# Antibody side chains against a GrpB family protein

Our target is a GrpB family protein from Pseudomonadota.

Target sequence: MGKHLVAIHHIGSTAVPGLAAKPIIDILLEVITHDSSDITSALCASGYQARGENGMSGRRYYTKGLQGRRTHHVHAFIQGSPDIIRHLAFRDYLRKYPDIRDSYAAVKYAAQRDCRGESNVYCELKNAFVQTHQQRALALYPF

Starting antibody Fv, with each chain numbered sequentially: VH: QVQLVQSGAEVKKPGASVKVSCKASGYDFALYAMHWVRQAPGQGLEWMGYILAFLEFVKYNEKFKGKATMTSDTSASTAYMELSSLRSDDTAVYYCARAPGVSGGYAYWGQGTTVTVSS VL: DIVMTQSPSTLSASVGDRVTITCKASQSVGKDLAWYQQKPGKAPKLLISDASKLQSGVPSRFSGSGSGTEFTLTISSLQPDDFATYFCQQLDKEPYTFGQGTKLEIK

Structure prediction before any mutation:
Amino acid sequence: MGKHLVAIHHIGSTAVPGLAAKPIIDILLEVITHDSSDITSALCASGYQARGENGMSGRRYYTKGLQGRRTHHVHAFIQGSPDIIRHLAFRDYLRKYPDIRDSYAAVKYAAQRDCRGESNVYCELKNAFVQTHQQRALALYPF
Amino acid sequence: QVQLVQSGAEVKKPGASVKVSCKASGYDFALYAMHWVRQAPGQGLEWMGYILAFLEFVKYNEKFKGKATMTSDTSASTAYMELSSLRSDDTAVYYCARAPGVSGGYAYWGQGTTVTVSS
Amino acid sequence: DIVMTQSPSTLSASVGDRVTITCKASQSVGKDLAWYQQKPGKAPKLLISDASKLQSGVPSRFSGSGSGTEFTLTISSLQPDDFATYFCQQLDKEPYTFGQGTKLEIK
Repeated sequence: MGKHLVAIHHIGSTAVPGLAAKPIIDILLEVITHDSSDITSALCASGYQARGENGMSGRRYYTKGLQGRRTHHVHAFIQGSPDIIRHLAFRDYLRKYPDIRDSYAAVKYAAQRDCRGESNVYCELKNAFVQTHQQRALALYPF
Repeated sequence: QVQLVQSGAEVKKPGASVKVSCKASGYDFALYAMHWVRQAPGQGLEWMGYILAFLEFVKYNEKFKGKATMTSDTSASTAYMELSSLRSDDTAVYYCARAPGVSGGYAYWGQGTTVTVSS
Repeated sequence: DIVMTQSPSTLSASVGDRVTITCKASQSVGKDLAWYQQKPGKAPKLLISDASKLQSGVPSRFSGSGSGTEFTLTISSLQPDDFATYFCQQLDKEPYTFGQGTKLEIK
């Protein structure tokens, strides 16, 4: 991947000790540019599938699996992207505040059960929880 | 404080294999490349490749493909390099090394592992 | 592969001398060049990164300069502790090749 890769971060629920999570590891890559094929070629040679932006402008998304199950998700952003700070800030916030971490785990569990065809109540609660705490995480993040 | 501690010296016969370990401490092992560098007796330094454990990615110098196999155990914060089908010209000191960031000059080195291949 | 050529291969000098070691790349490596010091039986020690950036804890008598294809390591006033072999390494393109080394001998 050479000098085009600036940093690698563990993000998402598996990056927060004590947070219940699916066994899928989310990785954030800070890159210099998306125009270099070096990063995509290296990841694909290691078994990742390139998914383009996959619904998020300015992202390059990659997935890796074993025996039909996903094991890794890679999110690449150009350095300076506000999406990098948003992900890191939320991760660091959940690492720092265990009570909020545990509340988040409970809301995710409730939303997963409700979103399977009953009501939107817990899905809406999860979204509000994330929006509230993500804003607080950004306000506390040291640049 | 970053430390890299390698396994001890090995004496092997031609045709055998050897697995050198490099135990890291003082940082998040999987988020940084671990490079391997060899130095044959009286010779300069040769870059062999690196492993990025978190991405499950390994890059080899083409010269060492088929000779070297780089692996890691993230739970033990340990990188490994296995050399197969050893020959006398595989006799060297093998170093693990890490840059301060994802790339750059190697600020951190293991103490080296001497592998001697003799009949 | 980018070939890194150091000169001289061996250099004899006295304490207090100003010493210059040159590293030439077979193609441009920008500023992606490091200098290392290695003493017998020891791992290399990083002196200079990014062609000219002095590593923390390295004496200020060491300096590096250059970009592109030609680089120099300078020791402004040689000390007894500076007896060692010196290597450059390019970090621009894989494989990350080293120079063949310069052995600095104290008279």

Every structure and every effect on binding here comes from computation, with nothing measured by experiment.

## The heavy-chain loops CDR-H2 and CDR-H3

We begin in CDR-H2 with heavy F54I, a mutant predicted to bind far better than the starting design. The phenylalanine rests against H10, I25 and I27, all on strands of the target. Isoleucine keeps those partners and adds a backbone hydrogen bond to target H72, while heavy L31 loses touch with target I8 and heavy L55 with target L29. A compact, branched side chain seems to fit this surface better than a broad ring. This mutant becomes our baseline.

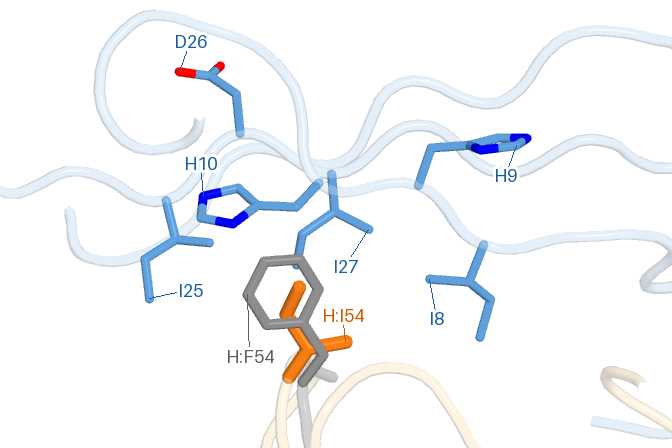
Heavy F54I, with the old side chain in gray, the new one in orange, and target residues including H10, I25 and I27 in blue. Here and below, any dashes link polar atoms that lie close in one sampled model; the discussion ignores those that don't recur across predictions.

Over in CDR-H3, heavy S103I leaves predicted binding about where it is. The serine only grazes target L5, and the isoleucine only grazes target G2. We have added hydrophobic bulk, but it apparently finds little to lie against, so the baseline keeps its serine.

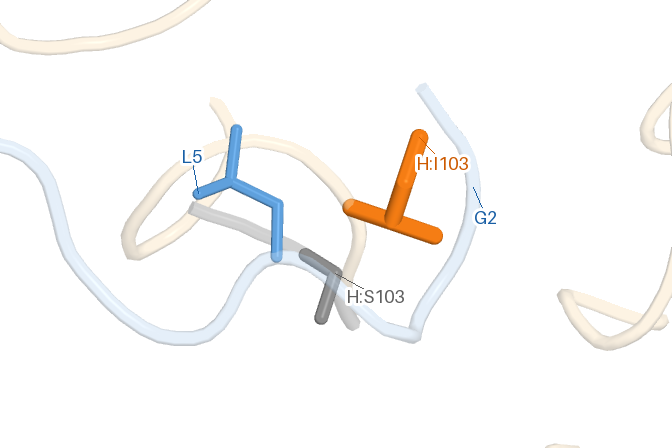
Heavy S103I beside target G2 and L5.

Back in CDR-H2, heavy L55F is strongly disfavored by the calculation. Consider what the leucine does: its side chain nestles against target M1, I27 and L43, and it makes a backbone hydrogen bond to target Y48. With phenylalanine, the complex cannot be modelled reliably, so we have no new contacts to inspect. The rigid ring may be a poor match for the space. We keep the leucine.

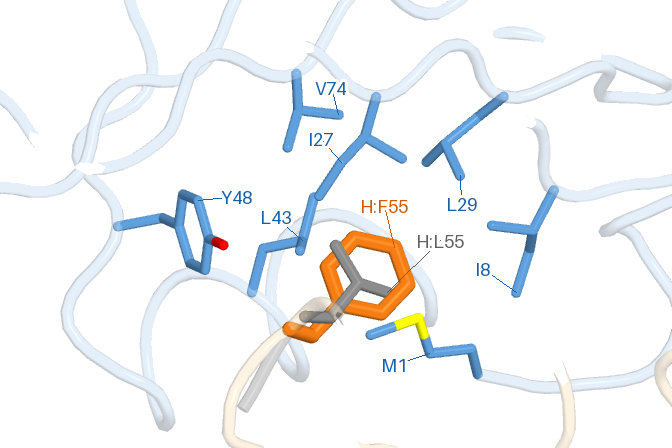
Heavy L55F among target residues including M1, I27, L43 and Y48.

## The target's N-terminal segment

Now take heavy S103F in CDR-H3, which is expected to be a stronger binder than the baseline. Where serine hardly reaches target L5, phenylalanine lies against M1, G2 and L5. Its flat, nonpolar face plausibly gives this target loop something to settle on. The gain comes even though heavy I54 loses its backbone hydrogen bond to target H72 and heavy L55 its contact with target M1. We carry S103F forward alongside F54I.

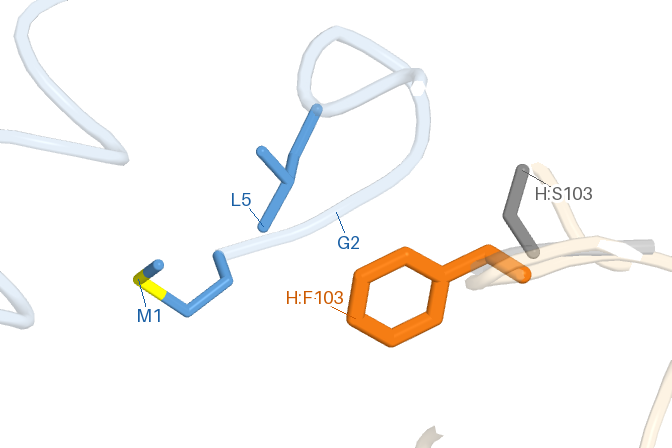
Heavy S103F with target M1, G2 and L5.

At the same position, heavy F103H is predicted to bind worse. Histidine gives up target M1, G2 and L5 and leans on K3 instead. The hydrogen bond between heavy I54 and target H72 returns, without making up the difference. A ring alone seems insufficient when it is smaller and more polar, and phenylalanine stays.

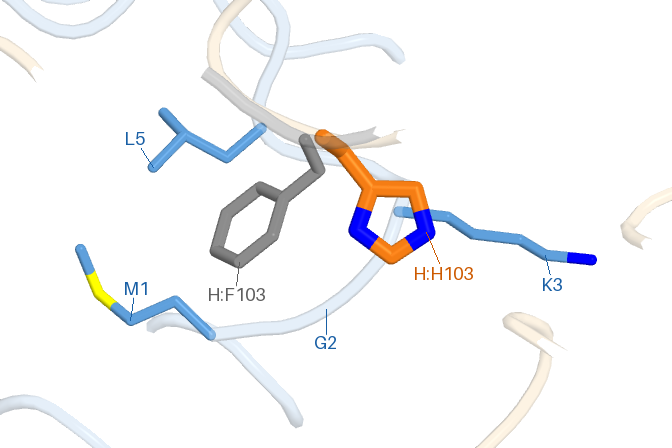
Heavy F103H with target M1, G2, K3 and L5.

Trimming that side chain to a methyl group, heavy F103A, gives what is expected to be a weaker binder. Alanine merely brushes target G2 and K3. Elsewhere, heavy I54 regains its bond to target H72, and heavy L55 picks up target M1 and L43. The likely reading is that these gains cannot repay the loss of the phenyl ring's packing. Our baseline is unchanged.

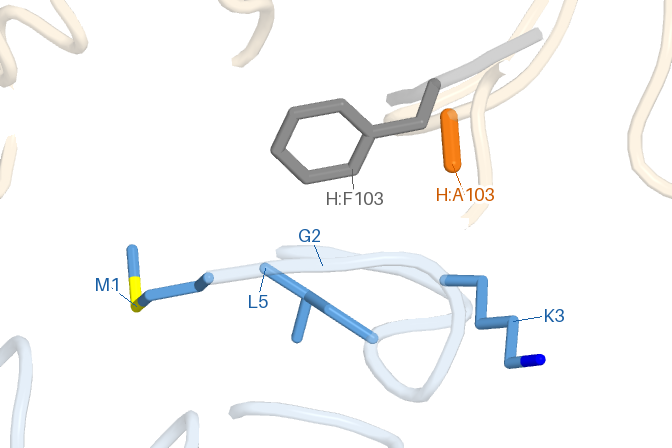
Heavy F103A near target M1, G2, K3 and L5.

With heavy Y50K, in CDR-H2, the antibody is predicted to bind far worse. The tyrosine makes a hydrogen bond to the backbone of target M1, whereas lysine finds no lasting partner. Notice that the effect spreads, as heavy F103 also lets go of target M1 and L5.

Contacts do appear elsewhere: heavy L55 meets target L43, and backbone hydrogen bonds join heavy I54 to target H72 and heavy E56 to target K64. They do not rescue the mutant. We can infer that tyrosine helps hold the target's N-terminus where heavy F103 can reach it, and we retain it.

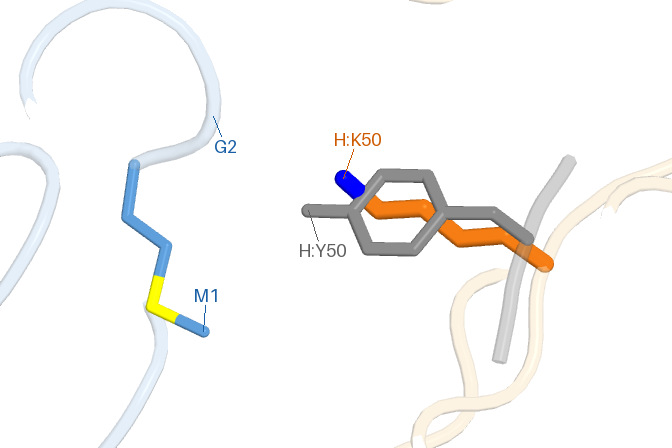
Heavy Y50K next to target M1 and G2.

Further along CDR-H2, the calculation disfavors heavy F57T. Phenylalanine spans from target M1 to the helical residues A42 and S46. Threonine still touches M1 and S46 but loses A42, and although heavy L55 gains target M1 and L43, that does not compensate. The shorter, more polar side chain probably covers too little of the helix, so we set this replacement aside.

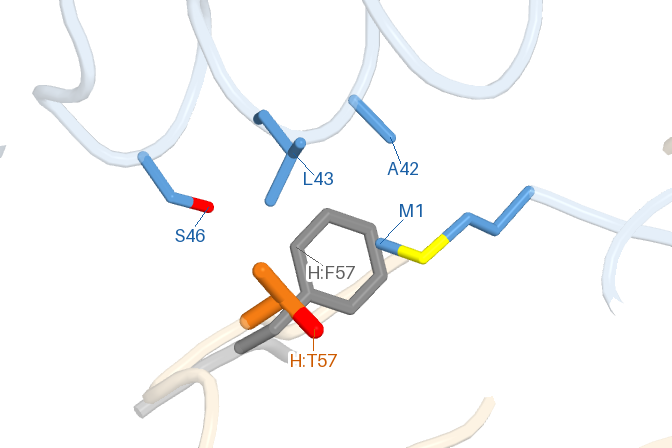
Heavy F57T with target M1, A42, L43 and S46.

## The target strands around I8

Let us return to heavy position 54 with I54Y, which is expected to be a much weaker binder. Isoleucine sits against target H10, I25 and I27. Tyrosine keeps H10 and I27 and even forms a hydrogen bond to H10, but it loses I25. Nearby, heavy L31 gains target H9, and heavy L55 gains target M1 and L29.

So a new hydrogen bond is no guarantee of progress. Both phenylalanine and tyrosine fare far worse here than isoleucine, which suggests that aliphatic shape matters more at this spot. Isoleucine remains in the baseline.

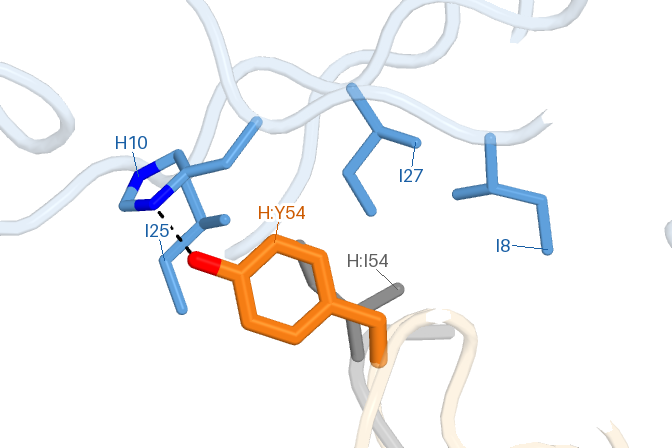
Heavy I54Y against target I8, H10, I25 and I27.

Heavy L52I, also in CDR-H2, is favored by the calculation. Leucine and isoleucine both contact target I8, so the direct contacts do not explain the gain. What does change is that heavy I54 recovers its backbone hydrogen bond to target H72. Branching closer to the backbone may subtly adjust the loop, although we have seen that bond in disfavored mutants too. L52I joins F54I and S103F in the baseline.

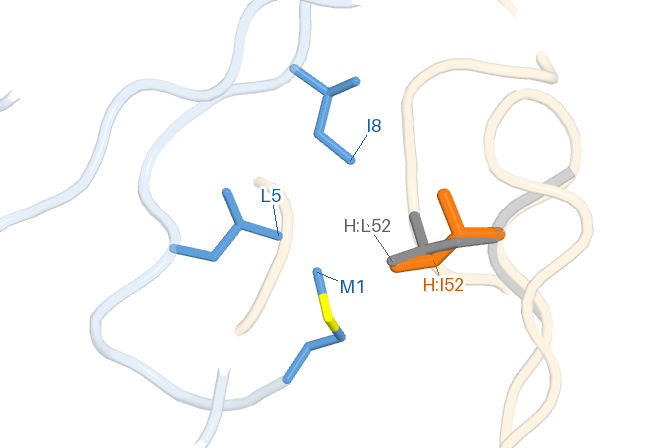
Heavy L52I with target M1, L5 and I8.

In CDR-H3, heavy V102A makes essentially no difference to predicted binding. Valine lies along target L5, A7 and I8, and alanine along L5, V6 and A7. Meanwhile, heavy F103 trades target M1 and L5 for K3, and heavy E56 gains a backbone hydrogen bond to target K64. These shifts may offset one another, and they caution us against treating the exact contacts of heavy F103 as indispensable. With no clear gain, we stay with valine.

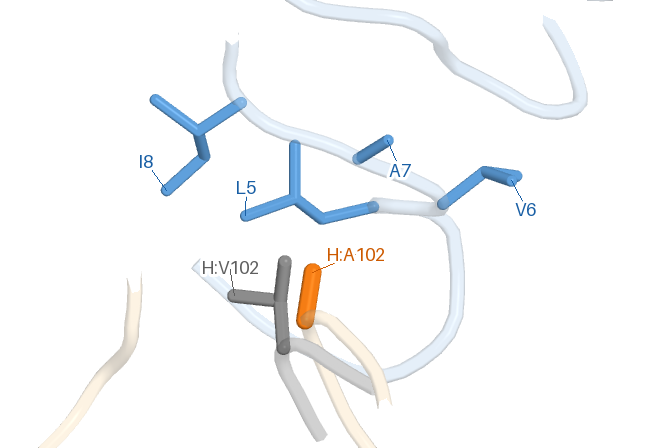
Heavy V102A alongside target L5, V6, A7 and I8.

## The patches at target I27 and H9

Heavy L55K puts a positive charge into CDR-H2 and is predicted to bind far worse. In the current baseline, the leucine contacts target I27 and keeps its backbone hydrogen bond to target Y48. The lysine mutant yields no trustworthy bound arrangement, so contacts cannot tell us why. One reasonable guess is the cost of bringing a charge into nonpolar surroundings. We leave this replacement behind.

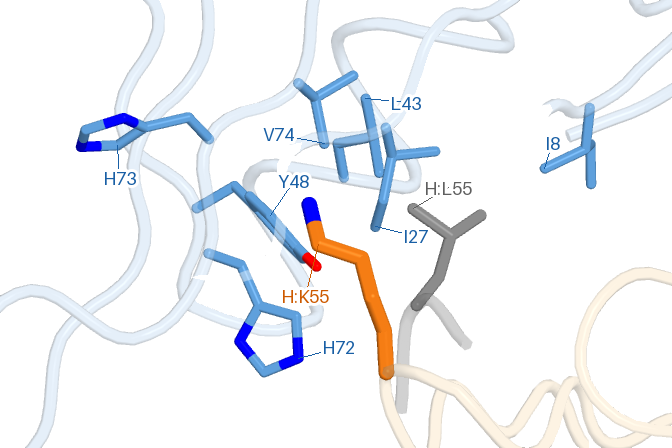
Heavy L55K laid onto the baseline's pose, with target residues including I27, L43 and Y48.

The calculation also strongly disfavors heavy L55Y. Again the placement is too uncertain for us to say what becomes of the contacts with target I27 and Y48. Tyrosine echoes phenylalanine at this position, consistent with a site that accommodates aromatic rings poorly. The baseline holds.

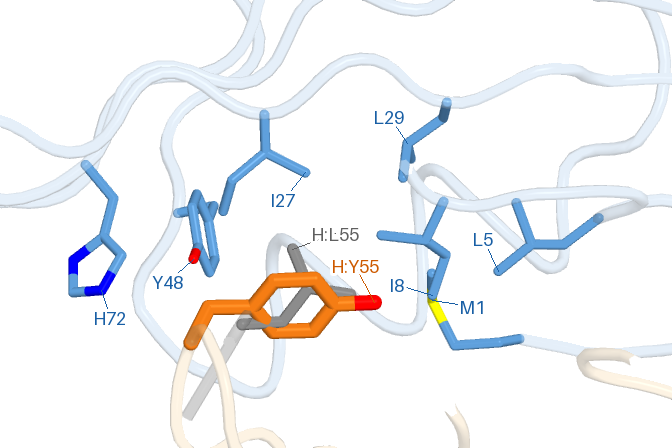
Heavy L55Y superimposed on the baseline's pose, near target residues including I27, L29 and Y48.

Going smaller with heavy L55S, we get a mutant expected to be a far weaker binder. It too lacks a dependable model of the complex. Serine is presumably too short and polar to replace leucine against target I27, so excess bulk cannot be the whole story here. Taken together, these replacements point to a need for both leucine's shape and its nonpolar character, and leucine stays.

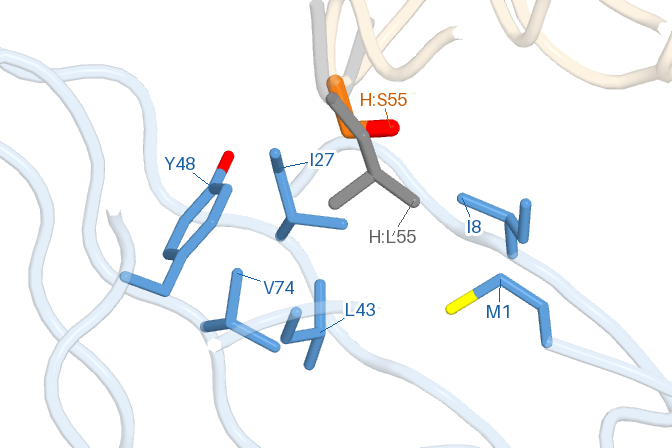
Heavy L55S placed on the baseline's pose, with target residues including I27, L43 and Y48.

Turning to CDR-H1, heavy L31F is predicted to bind worse. Leucine touches target I8, while phenylalanine spreads over I8, H9 and H10. But heavy I54 loses its own contact with target H10, so the ring may be gaining ground at its neighbor's expense. We do not carry it forward.

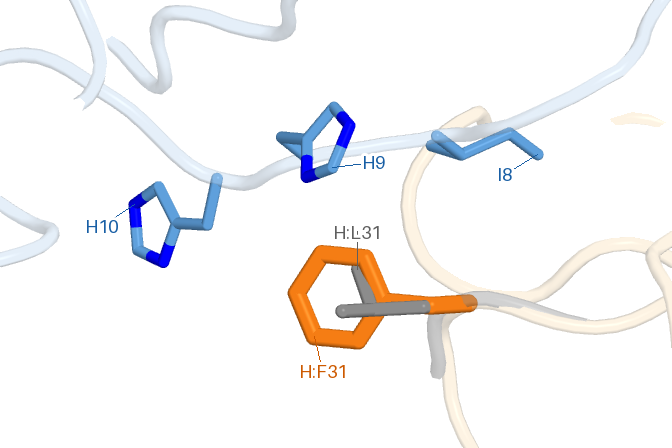
Heavy L31F beside target I8, H9 and H10.

## The interface as a whole

The best design of the series combines heavy L52I, F54I and S103F. It is predicted to bind far better than the start, and its interface is modelled with confidence.

Final sequence: VH: QVQLVQSGAEVKKPGASVKVSCKASGYDFALYAMHWVRQAPGQGLEWMGYIIAILEFVKYNEKFKGKATMTSDTSASTAYMELSSLRSDDTAVYYCARAPGVFGGYAYWGQGTTVTVSS VL: DIVMTQSPSTLSASVGDRVTITCKASQSVGKDLAWYQQKPGKAPKLLISDASKLQSGVPSRFSGSGSGTEFTLTISSLQPDDFATYFCQQLDKEPYTFGQGTKLEIK

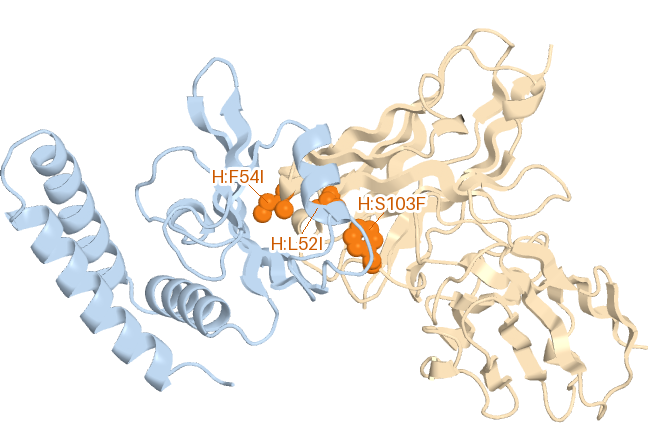
The final complex, with the target in pale blue, the antibody in pale orange, and side chains that differ from the start as orange spheres.

So what does this target want? Along its strands, the predictions favor medium-sized aliphatic side chains: isoleucine at heavy 54 against target H10, I25 and I27, and isoleucine at heavy 52 and leucine at heavy 31 against target I8. They strongly favor leucine at heavy 55, beside target I27 and Y48, over every alternative tried.

Around the target's N-terminus, they favor aromatics. Heavy Y50 bonds to the backbone of target M1, heavy F103 covers target M1, G2 and L5, and heavy F57 bridges from target M1 to the helix. Heavy 102 accepts valine or alanine. Light D32 and D92 form salt bridges with target K3 in both the starting and final designs, though no mutant tests their worth.

The predictions argue against phenylalanine or tyrosine at heavy 54 and 55, lysine at heavy 50 or 55, serine at heavy 55, and phenylalanine at heavy 31. They also disfavor trading the phenylalanines at heavy 57 and 103 for small or polar residues. What they reward is aliphatic packing on the strands and aromatic cover for the N-terminal loop, with each side chain leaving room for its neighbors.